The target is a VOC family virulence protein from an unclassified Anderseniella.

Target sequence: MTRITLDHCVIHVSDWEKARAFYVDVMGAEAIEFGNGYQFRWGEQQLNIHGPDQHGSPVAKVPVMPGNSDLCFRWHGPVSGAIEHLQAHNITIEEGPCERHGAMGPGTSVYFRDPDGSLMEFMSYE

Starting minibinder sequence: SSPRVEYLIELQKHYKDELKDPEILEIAKERMIAYARRQNFSEEEVEVLTEASTAEVEALRAANQ

Predicted structure:
């Protein structure tokens, strides 16, 4: 039995308050104040955030900018609910619904962007 | 100057200090400019970013000689 689970990933944002609004209101995160910014948590996993006046060390060998992430979050419910949720927040759906494969096998996905242009995805298995 | 331009310059300086590699810093400059254009920065903002990020690459190259 492995002693390893995914704890967090790191993303970059260019504006702390725009990121907070998006990740809390659209993505359903708990915002955790940390240093000069936030981290965003869903249960026992989170996104650690680098942004203005809060940079990490060490860093990736290939420089990253805000907008370079490609993240999928599971939508608990039919994908139609995710679509309605994004529309209610005036988020443009760039692609989908379409069939994709995730951690639970085949599912239905819709794609959109965070404030910096990072690729965001809701995947429904229902 | 523009806060979003200042952030990108700050980020490039961070990469300069962490990696000390002029070729990587040139990549960072190229990516910053591409990001700024995708985010519809003004021409003035892009110009400031380009000049400042070029200066950081040049400073690192000079320091490495």

Nothing here is measured in a lab: the structures and the effect of each change are all computed predictions.

## Variant 1: Leu8Met

For Leu8Met, the predicted outcome is essentially no change in affinity. Leu8, on the binder's first helix, only grazes the target's Met65 and Pro66. Methionine, also hydrophobic but longer, settles against Pro66. That extra packing apparently adds little, and the starting design remains our incumbent, the best so far.

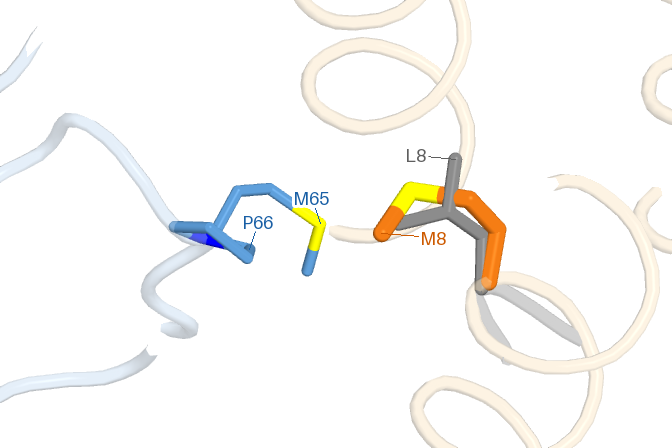
Leu8Met is shown with the old side chain in gray, the new one in orange, and target Met65 and Pro66 in blue. Each close-up shows one of several predicted models, with close polar atoms joined by dashes; the text goes by what most predictions agree on, which may be fewer bonds.

## Variant 2: Tyr7Arg

Basically, Tyr7Arg leaves predicted binding where it is. On the first helix, Tyr7 hydrogen-bonds to the backbone of target Val13 and lies across a patch that includes Ser14, Pro52, His55 and Pro66. Arginine keeps only the packing against Pro52, while binder Leu11 picks up target His12. The tyrosine may therefore contribute less than its broad footprint suggests. We keep the incumbent.

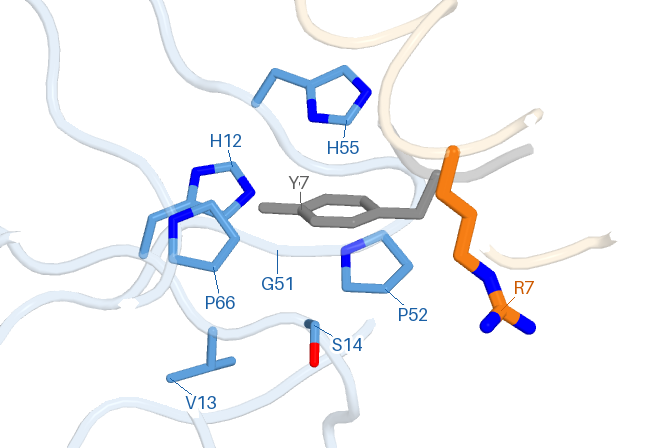
Tyr7Arg appears among target residues including His12, Val13, Pro52 and His55.

## Variant 3: Glu10Thr + Tyr35His

For binding to the target, Glu10Thr + Tyr35His is predicted to be harmful. In the incumbent, Glu10 hydrogen-bonds to target His55 and the backbone of Asp53. Tyr35, on the binder's second helix, hydrogen-bonds to target Ser14 and Asp116 and rests against Pro66. The variant cannot be placed reliably on the target, so we cannot say what replaces those contacts or which change is responsible. Neither is kept.

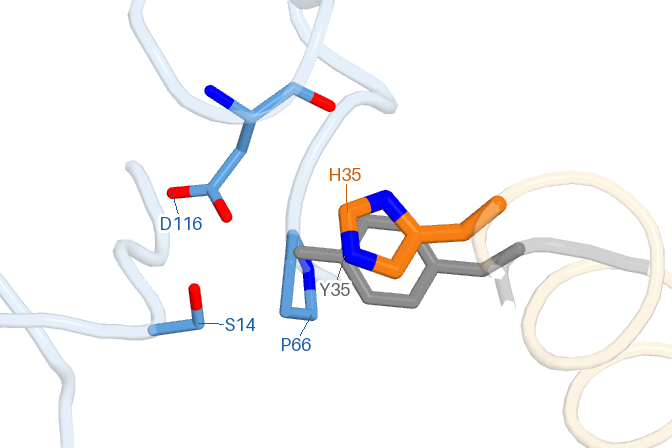
Tyr35His is drawn with target Ser14, Pro66 and Asp116.

## Variant 4: Glu10Trp + Tyr35Ile

For Glu10Trp + Tyr35Ile, the predicted outcome is a loss of affinity. A bulky ring replaces the acid near target Asp53 and His55, and a branched side chain replaces the flat ring against target Pro66. Either could spoil the fit, but the modelled complex is again too uncertain to tell us. The incumbent stands.

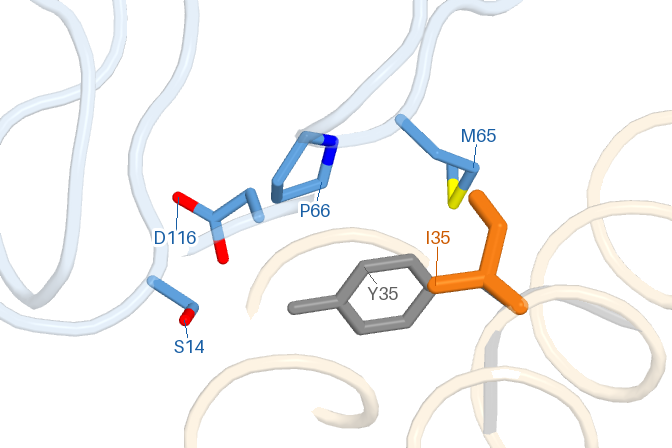
Tyr35Ile is overlaid on the earlier design's pose, beside target Ser14, Met65, Pro66 and Asp116.

## Variant 5: Ile24Val

Basically, Ile24Val pushes predicted binding neither up nor down. Ile24, on the second helix, leans on target Pro63, and valine does the same with one carbon fewer. That carbon seems dispensable, but with nothing gained, isoleucine stays.

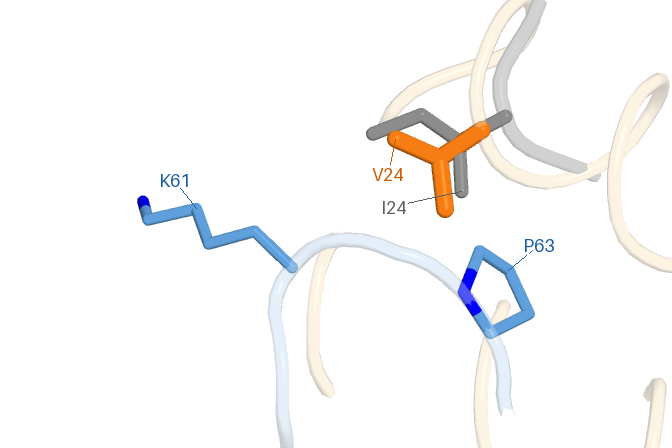
Ile24Val is shown next to target Lys61 and Pro63.

## Variant 6: Glu10Phe + Arg31Ile

For binding to the target, Glu10Phe + Arg31Ile is computed to be detrimental. Arg31, on the second helix, hydrogen-bonds to the backbone of target Pro63. An isoleucine side chain cannot do that, nor can phenylalanine reproduce the hydrogen bonds of binder Glu10. With no trustworthy arrangement for this complex, though, the cause remains open. We drop both changes.

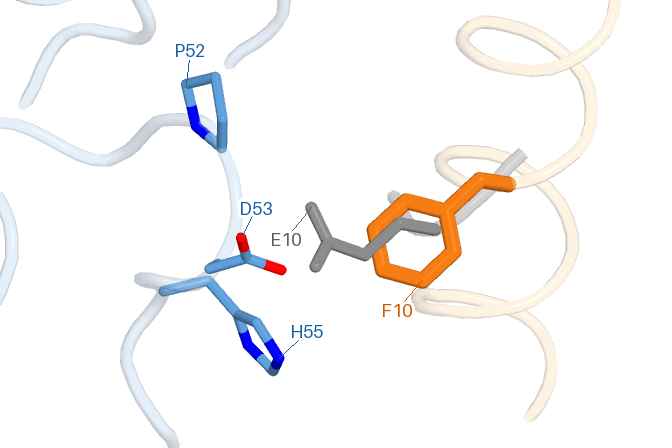
Glu10Phe appears with target Pro52, Asp53 and His55.

## Variant 7: Glu10His + Arg31Trp

For Glu10His + Arg31Trp, the predicted outcome is a large gain of affinity. His10 gives up the glutamate's hydrogen bonds and merely brushes target His55, but it also removes a negative charge beside target Asp53. Trp31 trades the bond to target Pro63 for one to the backbone of Pro66, and spreads its ring over Met65, Gly67 and Asn68.

Elsewhere, binder Tyr7 and Leu11 engage target His12, and binder Leu19 reaches target Pro63 as binder Ala28 loses that contact. Tryptophan plausibly suits this loop because it offers both a broad face and a hydrogen-bond donor, although we cannot divide the credit between the changes. This pair becomes the incumbent.

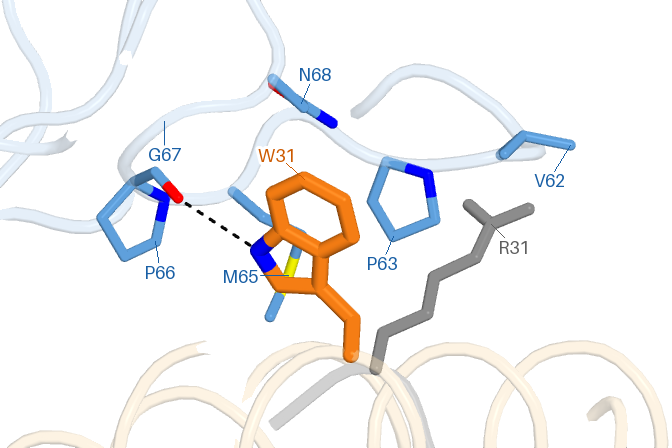
Arg31Trp is drawn with target residues including Pro63, Met65, Pro66, Gly67 and Asn68.

## Variant 8: Leu8Met + Leu11Phe

Basically, Leu8Met + Leu11Phe pushes predicted binding sharply downward. The incumbent's Leu8 hardly reaches target Pro66, whereas its Leu11 nestles against target His12, His55 and Met65. No dependable structure emerges for the variant. Since Leu8Met alone is neutral in the starting design, we might suspect crowding by phenylalanine, but the background has since changed. Both leucines stay.

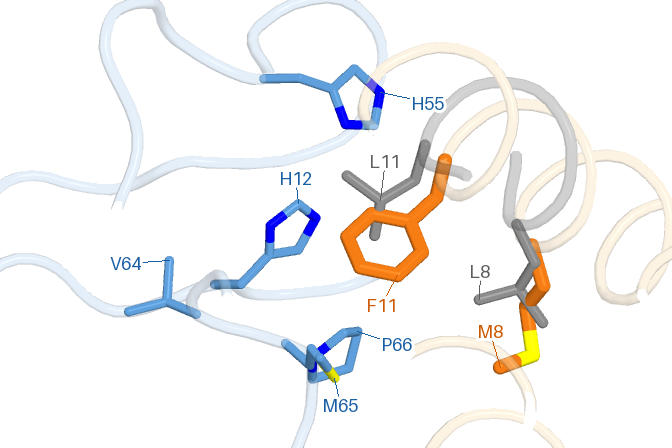
Leu8Met + Leu11Phe is shown with target His12, His55, Val64, Met65 and Pro66.

## Variant 9: Tyr7His

For binding to the target, Tyr7His is predicted to be beneficial. Histidine preserves the hydrogen bond to target His12 and the packing against His12, Ser14 and Pro52, while letting go of Val13, His55 and Pro66. Binder Leu11 and Tyr15 also lose touch with target Met65. So notice that a design can improve while shedding contacts, perhaps here because a smaller polar ring sits more comfortably beside target His12. His7 joins the incumbent.

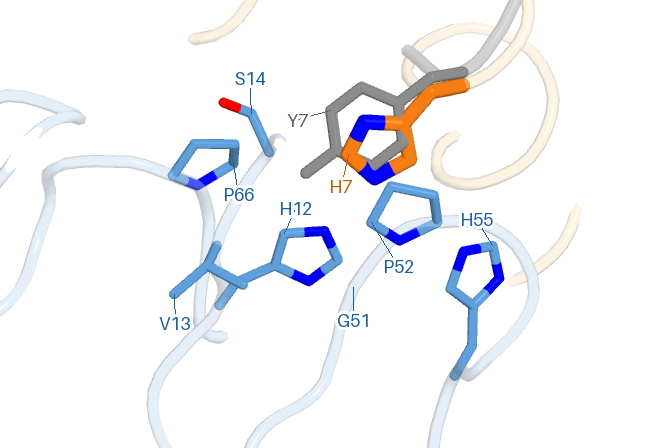
Tyr7His appears among target residues including His12, Val13, Ser14 and Pro52.

## Variant 10: His14Ser

For His14Ser, the predicted outcome is a large loss of affinity. From the first helix, binder His14 lies against target His55 and hydrogen-bonds to the backbone of Gly56. Serine still touches His55, and even hydrogen-bonds to it, but the Gly56 bond disappears. Farther away, binder Met32 parts from target Met65. The likely lesson is that serine is too short to secure this loop as the ring does. We keep histidine.

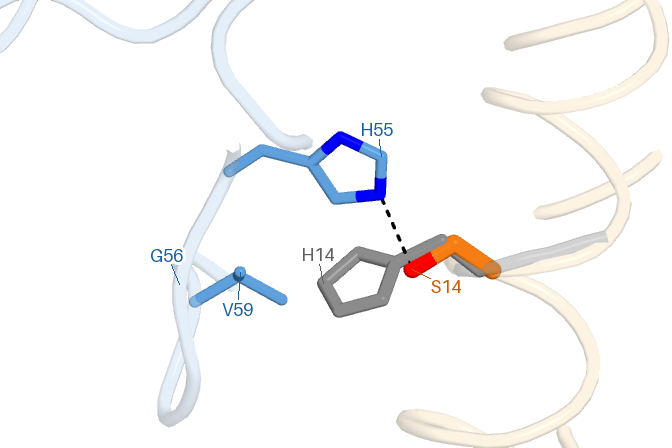
His14Ser is drawn beside target His55, Gly56 and Val59.

## Variant 11: Tyr35Phe

Basically, Tyr35Phe pushes predicted binding upward. Removing the hydroxyl costs the hydrogen bonds to target Ser14 and Asp116, yet the ring stays against Pro66 and Asp116 and now presses on Ser14 too. Binder His7 also gains contact with target Gly51. A hydroxyl must give up water to enter an interface, and its bonds here may not repay that cost. We carry Phe35 forward.

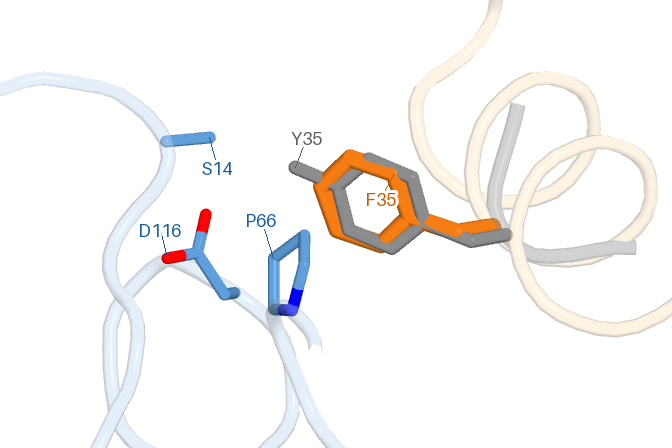
Tyr35Phe is shown with target Ser14, Pro66 and Asp116.

## Variant 12: Trp31His + Phe35His

For binding to the target, Trp31His + Phe35His is expected to be harmful. His31 retains the hydrogen bond to the backbone of target Pro66 and the packing against Met65 and Asn68, but no longer covers Gly67. His35 holds on to target Pro66 and Asp116 but loses Ser14. Smaller, more polar rings seem to cover this surface less well, though either change could dominate. The incumbent is unchanged.

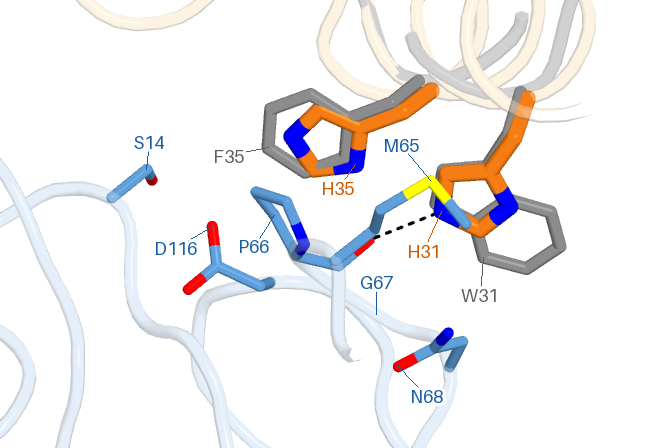
Trp31His + Phe35His appears with target Ser14, Asp116 and the stretch from Met65 to Asn68.

## Variant 13: His7Tyr + Leu11Met

For His7Tyr + Leu11Met, the predicted outcome is a steep loss of affinity. Tyrosine keeps the hydrogen bond to target His12 and regains His55 and Pro66, but lacks the histidine's packing against His12 and Gly51. Met11 adds target Met65 and Pro66 to the leucine's contacts. The contacts alone do not explain so large a drop. Undoing the favorable Tyr7His probably contributes, and methionine's share is unknown. We keep neither.

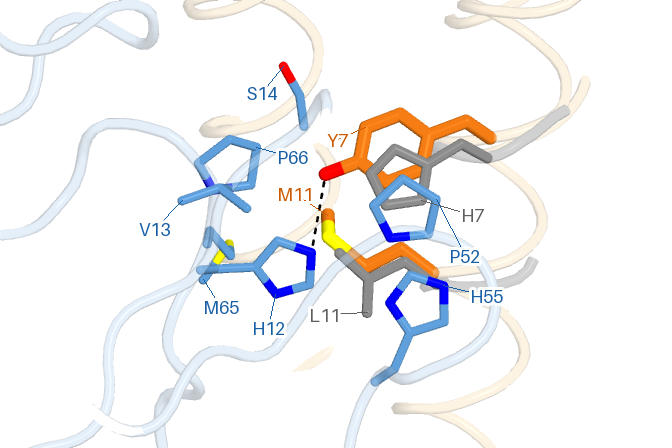
His7Tyr + Leu11Met is drawn among target residues including His12, His55, Met65 and Pro66.

## Variant 14: Leu11Tyr + Phe35Leu

Basically, Leu11Tyr + Phe35Leu drives predicted binding far down. Tyrosine brings a large ring where leucine fits against target His12 and His55, while Leu35 removes the ring that covers target Ser14, Pro66 and Asp116. Crowding at one site and poorer coverage at the other are both plausible, but the variant's placement is too doubtful to check. The incumbent holds.

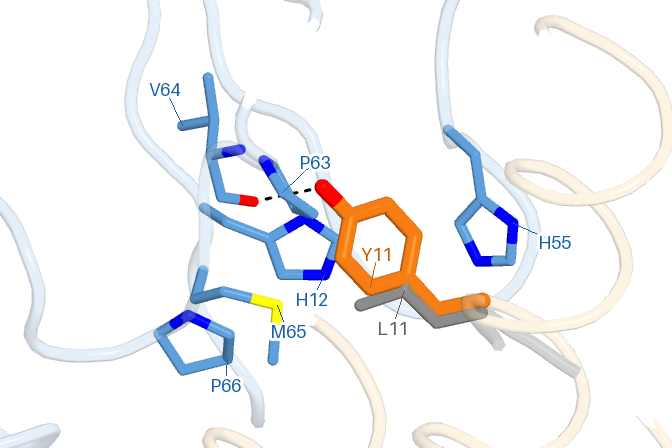
Leu11Tyr is shown with target His12, His55 and the stretch from Pro63 to Pro66.

## Variant 15: His10Asp + Met32His

For binding to the target, His10Asp + Met32His is predicted to be helpful. Asp10 loses a faint contact with target His55 and puts a negative charge back near target Asp53, which we would normally count against it. On the second helix, His32 rests against target Met65, as the methionine does in the incumbent. Binder Leu19 regains contact with target Lys61, but none of this clearly explains the gain or singles out a change. Both enter the incumbent.

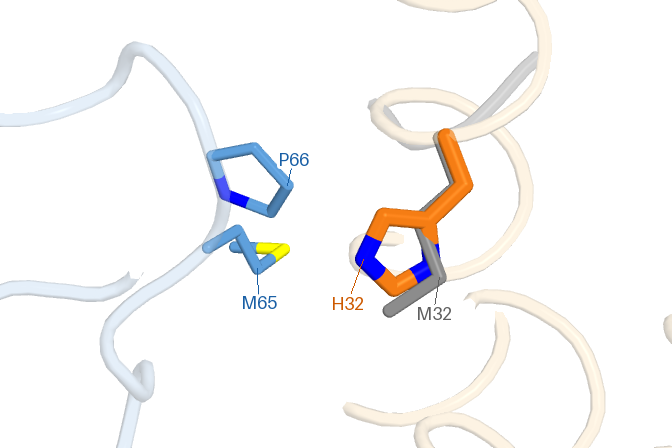
Met32His appears next to target Met65 and Pro66.

## Variant 16: Ala28Glu

For Ala28Glu, the predicted outcome is a large loss of affinity. Ala28, on the second helix, only skims target Met65, whereas glutamate presses against both Pro63 and Met65. Those nonpolar neighbors offer a carboxylate little in return for the water it loses, so charge, bulk or both are probably at fault. Alanine stays.

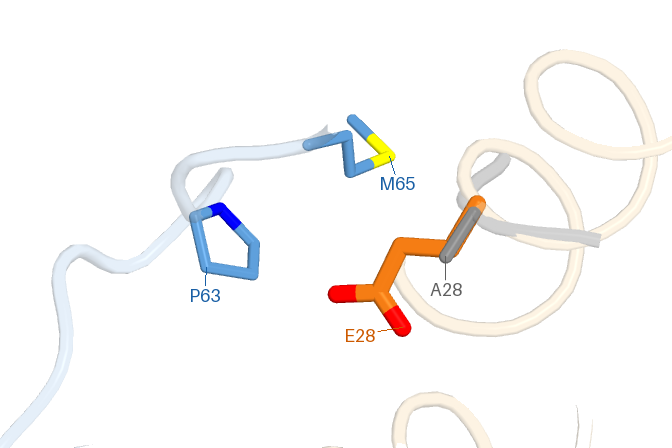
Ala28Glu is drawn beside target Pro63 and Met65.

## What this target wants

The best design overall is variant 15, which differs from the start by Tyr7His + Glu10Asp + Arg31Trp + Met32His + Tyr35Phe. It is predicted to bind far better than the starting design, and its interface is modelled with confidence.

Final sequence: SSPRVEHLIDLQKHYKDELKDPEILEIAKEWHIAFARRQNFSEEEVEVLTEASTAEVEALRAANQ

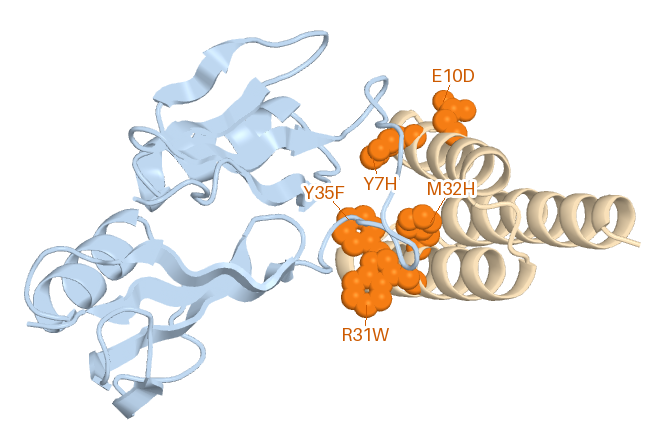
The whole final complex shows the target in pale blue, the binder in pale orange, and the side chains that differ from the start as orange spheres.

The target presents mostly loops, along with His12 on a strand. On the binder's first helix, the predictions favor a compact polar ring, His7, hydrogen-bonded to target His12. They also favor Leu11 against target His12 and His55, and His14 with the reach to bond to the backbone of target Gly56.

On the second helix, they favor aromatic coverage: Trp31 across the target's Met65 to Asn68 loop, and Phe35, without a hydroxyl, against target Ser14, Pro66 and Asp116. Trp31 is supported only by paired changes, as are binder Asp10 and His32. The binder's Tyr15, Glu18, Leu19 and Gln39 also carry the interface but are never varied, and position 24 accepts isoleucine or valine in the starting design.

As for what to avoid in the binder, the predictions argue most clearly against shortening His14 to serine or replacing the small Ala28 with glutamate. More tentatively, because those changes come in pairs, they discourage replacing Leu11 with an aromatic residue or methionine, and putting histidine or an aliphatic side chain at positions 31 and 35.